Nanobody variants against a DUF3168 domain-containing protein

The target was a DUF3168 domain-containing protein from Actinomycetes, possibly a single domain of it. Its binding site comprised the end of a helix, the loop and short strand that follow, and nearby loops, one with a hydrophobic patch.

Target sequence: MGRRLPRVNALLLAVLRSALAPRVAVGTRIPGRMRYPFVLARRVGGAAPDPRLFYDVALVDVQVWATSDAEAEDIAQQSRGALADAARPPQWAFPGLGHIQHFSEEAAPVDIPSDAEDHGIYRYQATYTLTVRPPRAA

Starting nanobody: EVKLVESGGGLVQPGGSLRLSCAASGFDFRYAPFGWYRQTPGKQRDLVADIKVDGRTNYGDSVKGRFTISRDNTKNTVYLQMNSLKPEDTAVYYCAAVDIFDEDDTYWGQGTQVTVSS

This is the structural model for those sequences.
């Protein structure tokens, strides 16, 4: 069995749930019935420049839904902080998932205007680039 | 199978103390954030306290300074020390755990009753 590049969405879930759960729900898909506050995190792009170097470069989307603007912004900042901290040595390593080796910000958290504000739901979105490495081969 | 078993509830006078325990099995305790929630009849469960994988804690405003959440990884157990109890603290207390590797959101215990009355 050859080495595999990391499962980026699983690694995102592990990092963000470690920092935000159980108060903040975290998922990689929008649920049919959302519990607030909620964070969506998933890969939306990027590519491994050379798979032989055993890393991947992922563009990831992080979105926050909350019942106040201040809370949504705070959770967006906590999400950014968790990903940045997970990439600091010693990096947060998860069995079977690997770790984030490098974190950079493509788009800082900003509010997303929407009709949901008329119903008291506030949203923030950020975009990050993560360099990820697989777990060491056994 | 994931199991969370709460214990330590009971009847106590105002100003008294109780210590709740949540024994966990069926998942890797080292990678699970935990929380204590409480619920009174007819109301939603409210977060009382949570503890992150790295040990950092968060508390609801009404219990800050009176309650302390802690974890013991060698015993796979989470605790809630409740001091200076008030009648308003009367509720069923639930332990909750998140397996960070699982798509499911939260696992819940069965709850333990805390009653604060004179």
């Amino acid at each position: 069995m050859g080495r595999r590049l990391p499962r980026v969405n699983a690694l995102l879930l592990a990092v963000l749930r470690s920092a935000l759960a159980p108060r903040v729900a975290v998922g990689t898909r929008i649920p049919g019935r959302m519990r607030y506050p909620f964070v969506l995190a998933r890969r939306v792009g990027g590519a491994a420049p050379d798979p032989r170097l055993f890393y991947d470069v992922a563009l990831v989307d992080v979105q926050v839904w909350a019942t106040s603007d201040a809370e949504a912004e705070d959770i967006a900042q906590q999400s950014r902080g968790a990903l940045a901290d997970a990439a600091r040595p010693p990096q947060w390593a998860f069995p079977g998932l690997g770790h984030i080796q490098h974190f950079s910000e493509e788009a800082a958290p900003v509010d997303i205007p929407s009709d949901a504000e008329d119903h008291g739901i506030y949203r923030y979105q950020a975009t990050y680039t993560l360099t990820v490495r697989p777990p060491r081969a056994a | 199978e994931v199991k969370l078993v709460e214990s330590g509830g009971g009847l106590v006078q105002p100003g008294g103390s109780l210590r709740l325990s949540c024994a966990a099995s069926g998942f890797d305790f080292r990678y699970a954030p935990f929380g204590w929630y409480r619920q009174t009849p007819g109301k939603q469960r409210d977060l009382v306290a949570d503890i992150k994988v790295d040990g950092r804690t968060n508390y609801g405003d009404s219990v800050k300074g009176r309650f302390t959440i802690s974890r013991d990884n060698t015993k796979n157990t989470v605790y809630l020390q409740m001091n200076s109890l008030k009648p308003e603290d009367t509720a069923v207390y639930y332990c909750a755990a998140v397996d960070i590797f699982d798509e499911d959101d939260t696992y819940w215990g069965q709850g333990t009753q805390v009653t604060v009355s004179s």

All structures and binding outcomes here were predicted from models of the complex, and none was measured. Each variant was built on the best design so far and compared with it. Replacements always refer to the binder.

T106Y: no real change in predicted binding. In CDR3, Thr106 had only grazed target Arg35, whereas tyrosine lay against target Pro22 and hydrogen-bonded to its backbone. The added contacts brought no clear advantage, so the starting design stayed.

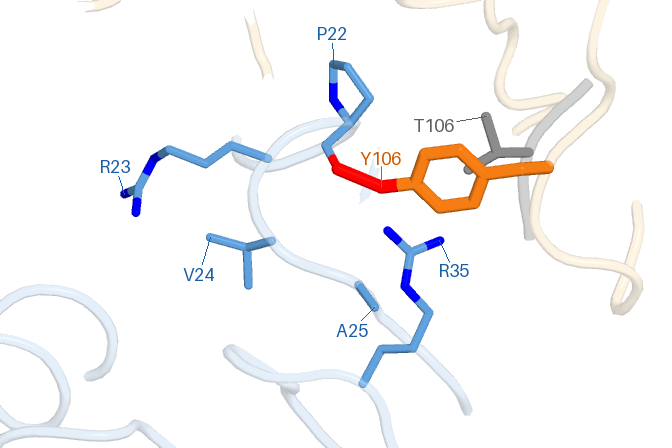
T106Y near target Pro22, Ala25 and Arg35, with the old side chain gray, the new one orange and target residues blue. In every panel, a dashed line is a polar contact in that particular model; the text follows the consensus of the predictions, so the two can differ.

Modeled next was F101Y, and it appeared to impair binding. Phe101 in CDR3 had rested on target Phe94 and Leu97, while the tyrosine variant could not be placed reliably. A hydroxyl may be awkward on that hydrophobic patch, and phenylalanine was kept.

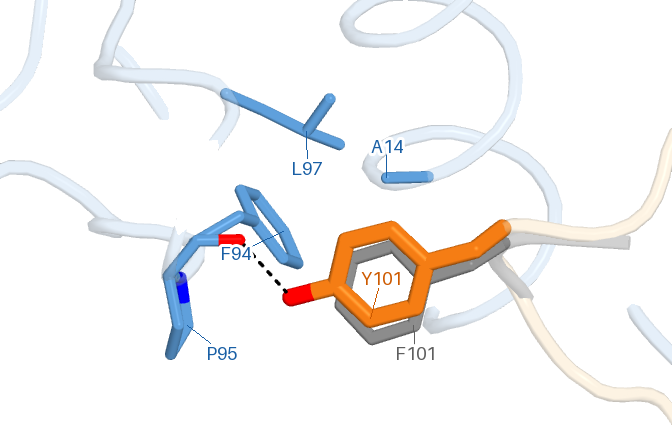
F101Y with target Ala14, Phe94, Pro95 and Leu97.

With F34H present, the binder's hold was predicted to tighten. Both side chains at this CDR1 position only brushed target Pro22, but binder Lys52 gained a hydrogen bond to the backbone of target Ala21. That suggested an indirect benefit, perhaps a shift in how CDR2 sat. F34H was carried forward.

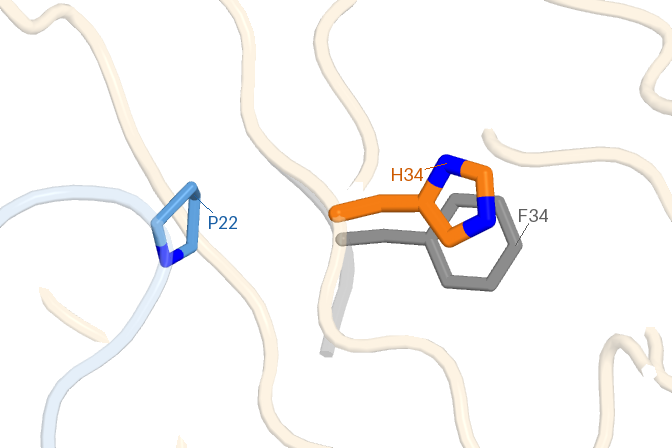
F34H beside target Pro22.

The binder with Y31W was a far weaker predicted hit than the best design so far. Tyr31 in CDR1 had leaned on target Pro95, and with tryptophan no dependable binding mode emerged. Aromatic rings often pair well with proline, but the larger indole may not have fitted here. Tyrosine stayed.

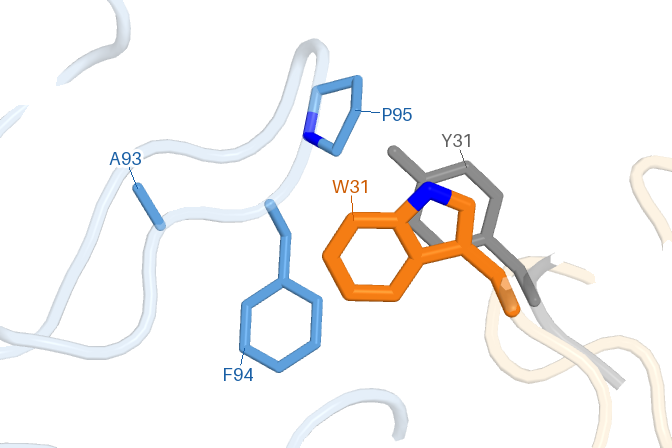
Y31W with target Ala93, Phe94 and Pro95.

D50I probably left the binder holding much less tightly, going by the model. Asp50 in CDR2 had sat against target Pro22, and the variant's placement was uncertain. A hydrophobic residue might seem a natural partner for proline, but aspartate's shape or charge may have mattered more. The replacement was dropped.

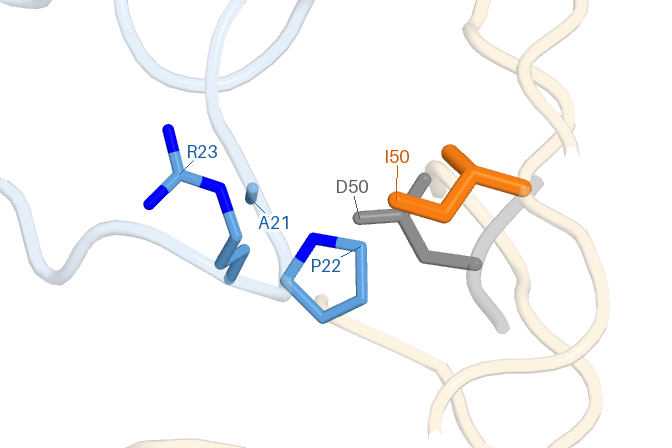
D50I with target Ala21, Pro22 and Arg23.

V53I: a far better predicted binder. In the best design so far, Val53 of CDR2 had no consistent target contact, and isoleucine, one carbon larger, only just reached target Ser18 on the helix. So faint a contact did not explain so large a gain. V53I was carried forward alongside F34H.

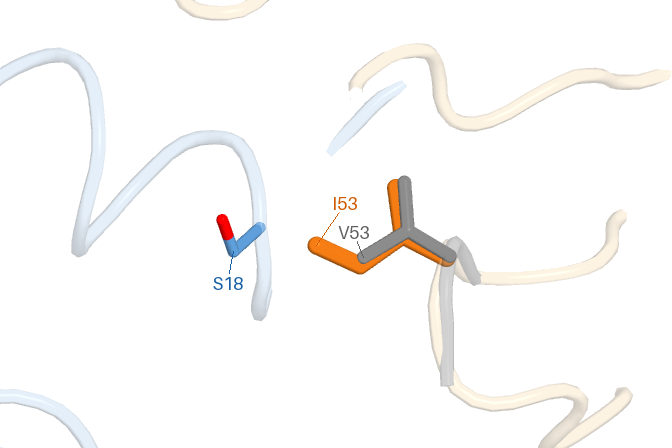
V53I beside target Ser18.

When D99K was modeled, it appeared to impair binding severely. This CDR3 position kept its backbone hydrogen bond to target Arg17, while binder Tyr31 and Phe101 even gained packing against target Phe94 and Ala14, respectively. The contacts did not account for the loss, though reversing a charge near an arginine-rich surface was a plausible cause. Aspartate stayed.

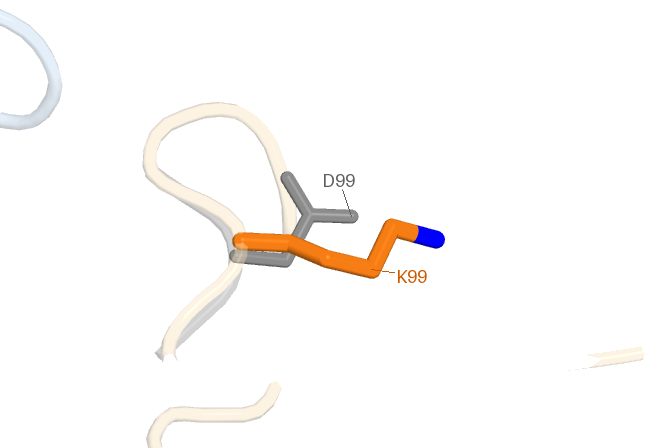
D99K, with no target residue close enough to be drawn.

With D50N+R56K in place, the hold was expected to loosen greatly. In CDR2, Asp50 had met target Pro22 and Arg56 had skimmed target Ser18 and Ala19. Although both replacements looked conservative, the model found no convincing arrangement. Losing the charge at position 50 would fit the D50I result too, but R56K was never tested alone. Neither was kept.

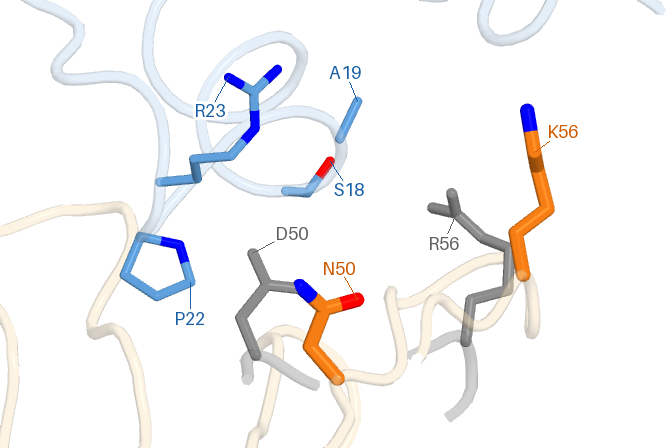
D50N+R56K with target Ser18, Ala19, Pro22 and Arg23.

The binder with D102E was predicted to be comparable to the best design so far. The backbone hydrogen bond from this CDR3 position to target Arg17 survived, as main-chain bonds often do when a similar side chain comes in. Neighboring Glu103 gained hydrogen bonds to target Arg17 and Thr28, without evident net benefit, so Asp102 remained.

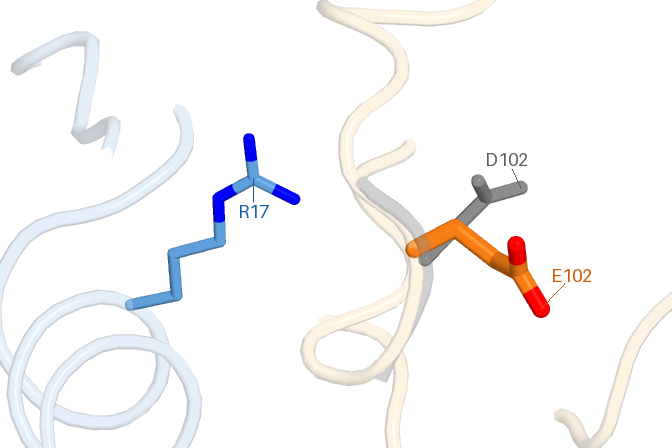
D102E beside target Arg17.

D54N+F101Y probably made the binder grip less tightly, according to the prediction. Position 54 in CDR2 had no lasting target contact before or after. Tyr101 stayed against target Leu97 and hydrogen-bonded to the backbone of target Pro95, but lost the packing on target Phe94. Since F101Y had also hurt alone, that looked like a poor trade, though the share due to D54N was unknown. Both were discarded.

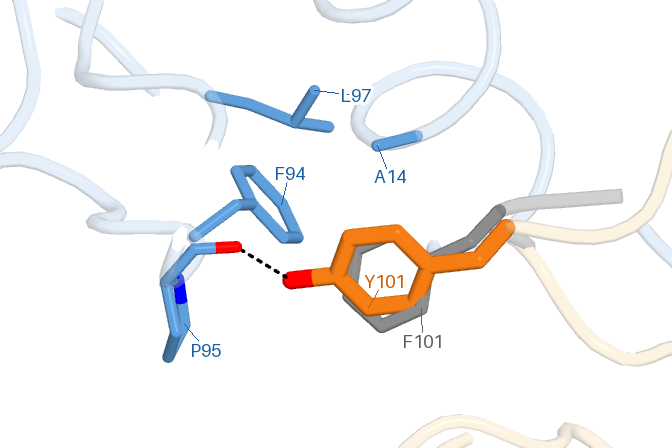
F101Y from the paired variant, with target Ala14, Phe94, Pro95 and Leu97.

D105R: a far worse binder in the prediction. Asp105 in CDR3 had formed salt bridges with target Arg17 and Arg35, and the arginine variant had no well-defined position on the target. A long, positive side chain beside those arginines likely caused repulsion or crowding. It was not retained.

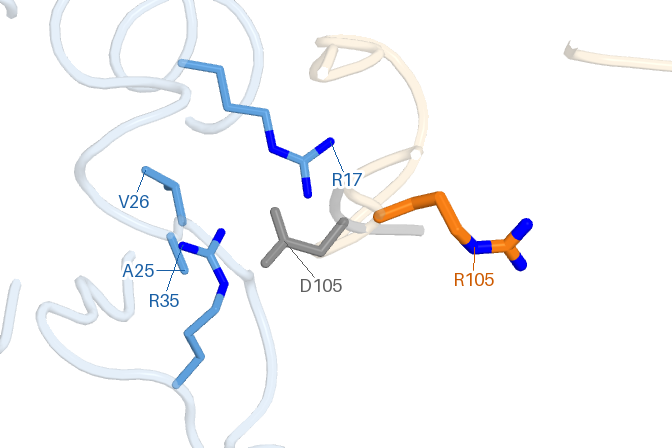
D105R overlaid on the earlier design's pose, with target Arg17, Ala25, Val26 and Arg35.

The modeled pair I100M+D102W appeared to damage binding badly. Within CDR3, Ile100 had nestled among target Ala14, Arg17 and Phe94, while the Asp102 backbone had bonded to that same arginine. The new complex was too uncertain to read. Altered packing, added bulk or the lost negative charge could each have contributed, and the pair was rejected.

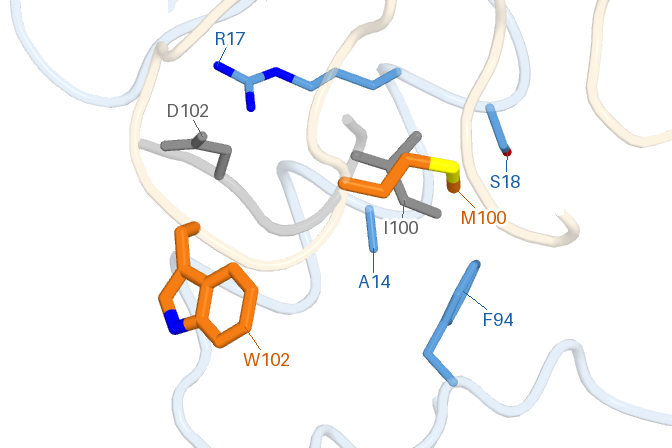
I100M+D102W with target Ala14, Arg17, Ser18 and Phe94.

Once I100E was present, the computed hold loosened sharply. Isoleucine had linked the target's helix to its Phe94 loop through nonpolar contacts, and glutamate gave no trustworthy complex. Burying a carboxylate there probably cost more than any attraction to target Arg17 could repay. Isoleucine stayed.

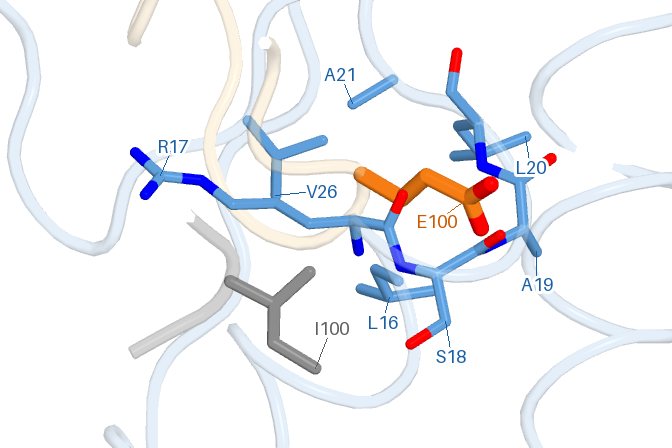
I100E overlaid on the earlier design's pose, with target Leu16 through Ala21 and Val26.

The binder with V98Y came out as a much weaker predicted hit than the best design so far. Val98 in CDR3 had fitted against target Arg17, Ala21 and Pro22, whereas the variant could not be seated with confidence. The space seemed too small for an aromatic ring, and valine was kept.

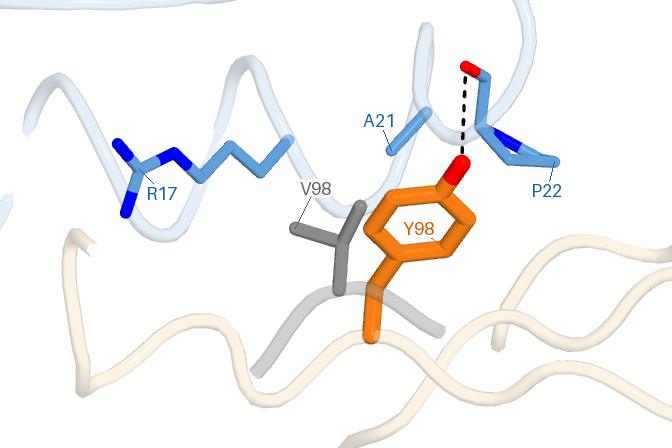
V98Y with target Arg17, Ala21 and Pro22.

V98L likely left the modeled binder attached far less tightly. Valine's contacts at the end of the target helix again gave way to an unreliable placement. Leucine is also hydrophobic, but it is longer and branches farther from the backbone, so this position apparently depended on compact shape. Valine remained.

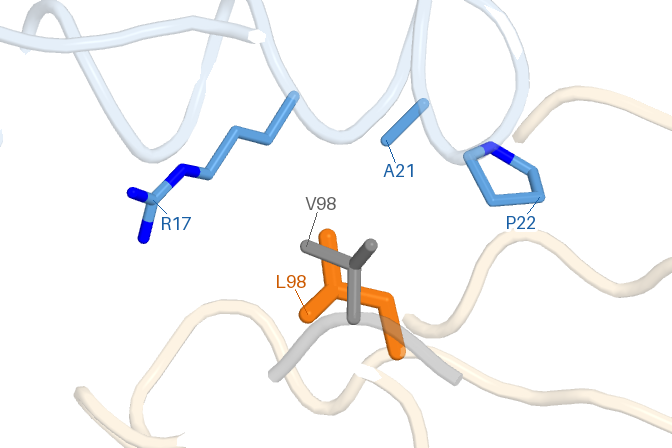
V98L with target Arg17, Ala21 and Pro22.

D105G+T106Y: a far better binder, as computed. Gly105 gave up the salt bridges to target Arg17 and Arg35, retaining only a light touch on Arg17. Position 106 exchanged threonine's hydrogen bond to target Arg35 for tyrosine packing against target Arg17 and Ala25, plus a hydrogen bond to the backbone of target Val26. Elsewhere in CDR3, Phe101 gained contact with target Ala14, and Glu103 settled against target Gly27 and made a backbone hydrogen bond to target Arg17.

Glycine may have provided the room or flexibility for tyrosine to lie along the strand, rather than at target Pro22 as before. However, D105G was never tested alone, and the single T106Y variant lacked F34H and V53I, so neither replacement could take sole credit. Both were carried forward.

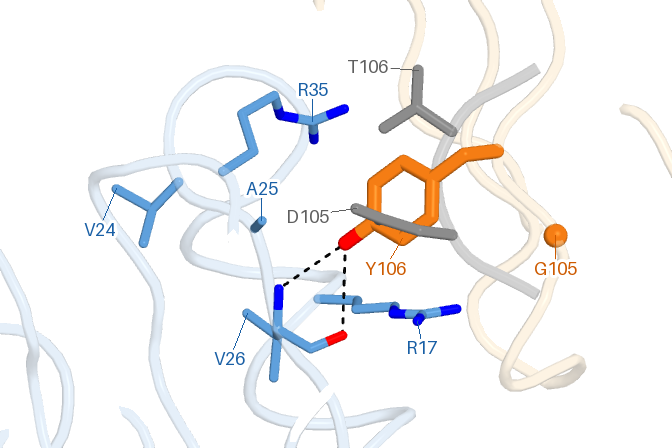
D105G+T106Y with target Arg17, Val24, Ala25, Val26 and Arg35.

The best design overall carried F34H+V53I+D105G+T106Y. It was predicted to bind far better than the start, with a confidently modeled interface.

Final sequence: EVKLVESGGGLVQPGGSLRLSCAASGFDFRYAPHGWYRQTPGKQRDLVADIKIDGRTNYGDSVKGRFTISRDNTKNTVYLQMNSLKPEDTAVYYCAAVDIFDEDGYYWGQGTQVTVSS

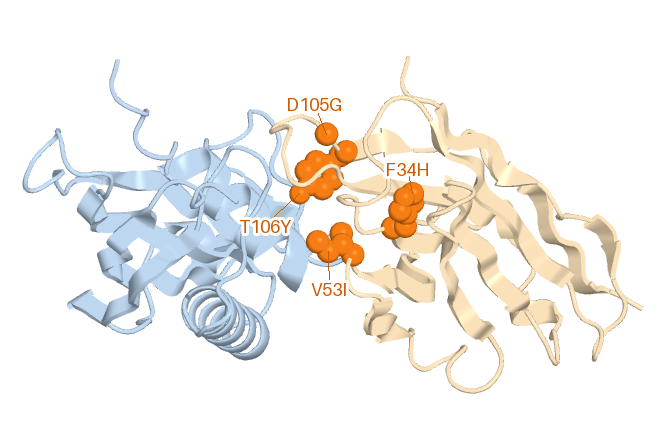
The whole final complex, with the target pale blue, the binder pale orange and the side chains that differ from the start as orange spheres.

The predictions favored a binder that gathered CDR3 around target Arg17, with compact valine at 98, hydrophobic isoleucine at 100 and phenylalanine at 101 on the target's Phe94 and Leu97 patch. Binder positions 99, 102 and 103 supplied backbone hydrogen bonds to that arginine, with either acidic residue tolerated at 102. Glu103 and Tyr106, the latter paired with Gly105, extended the interface along the target's strand and the following loop.

Outside CDR3, the favored design kept Tyr31 against target Phe94 and Pro95, while Pro33, Asp50, Lys52 and framework residues Tyr37 and Leu47 held the target loop from Ala21 to Arg23. Histidine at 34 and isoleucine at 53 were preferred despite little direct contact. The models argued against extra bulk at 31 or 98, a charge at 100, a hydroxyl at 101, positive residues at 99 or 105, and replacing Asp50. New hydrogen bonds alone did not guarantee better predicted binding, and the best design gave up salt bridges while gaining packing and backbone contacts.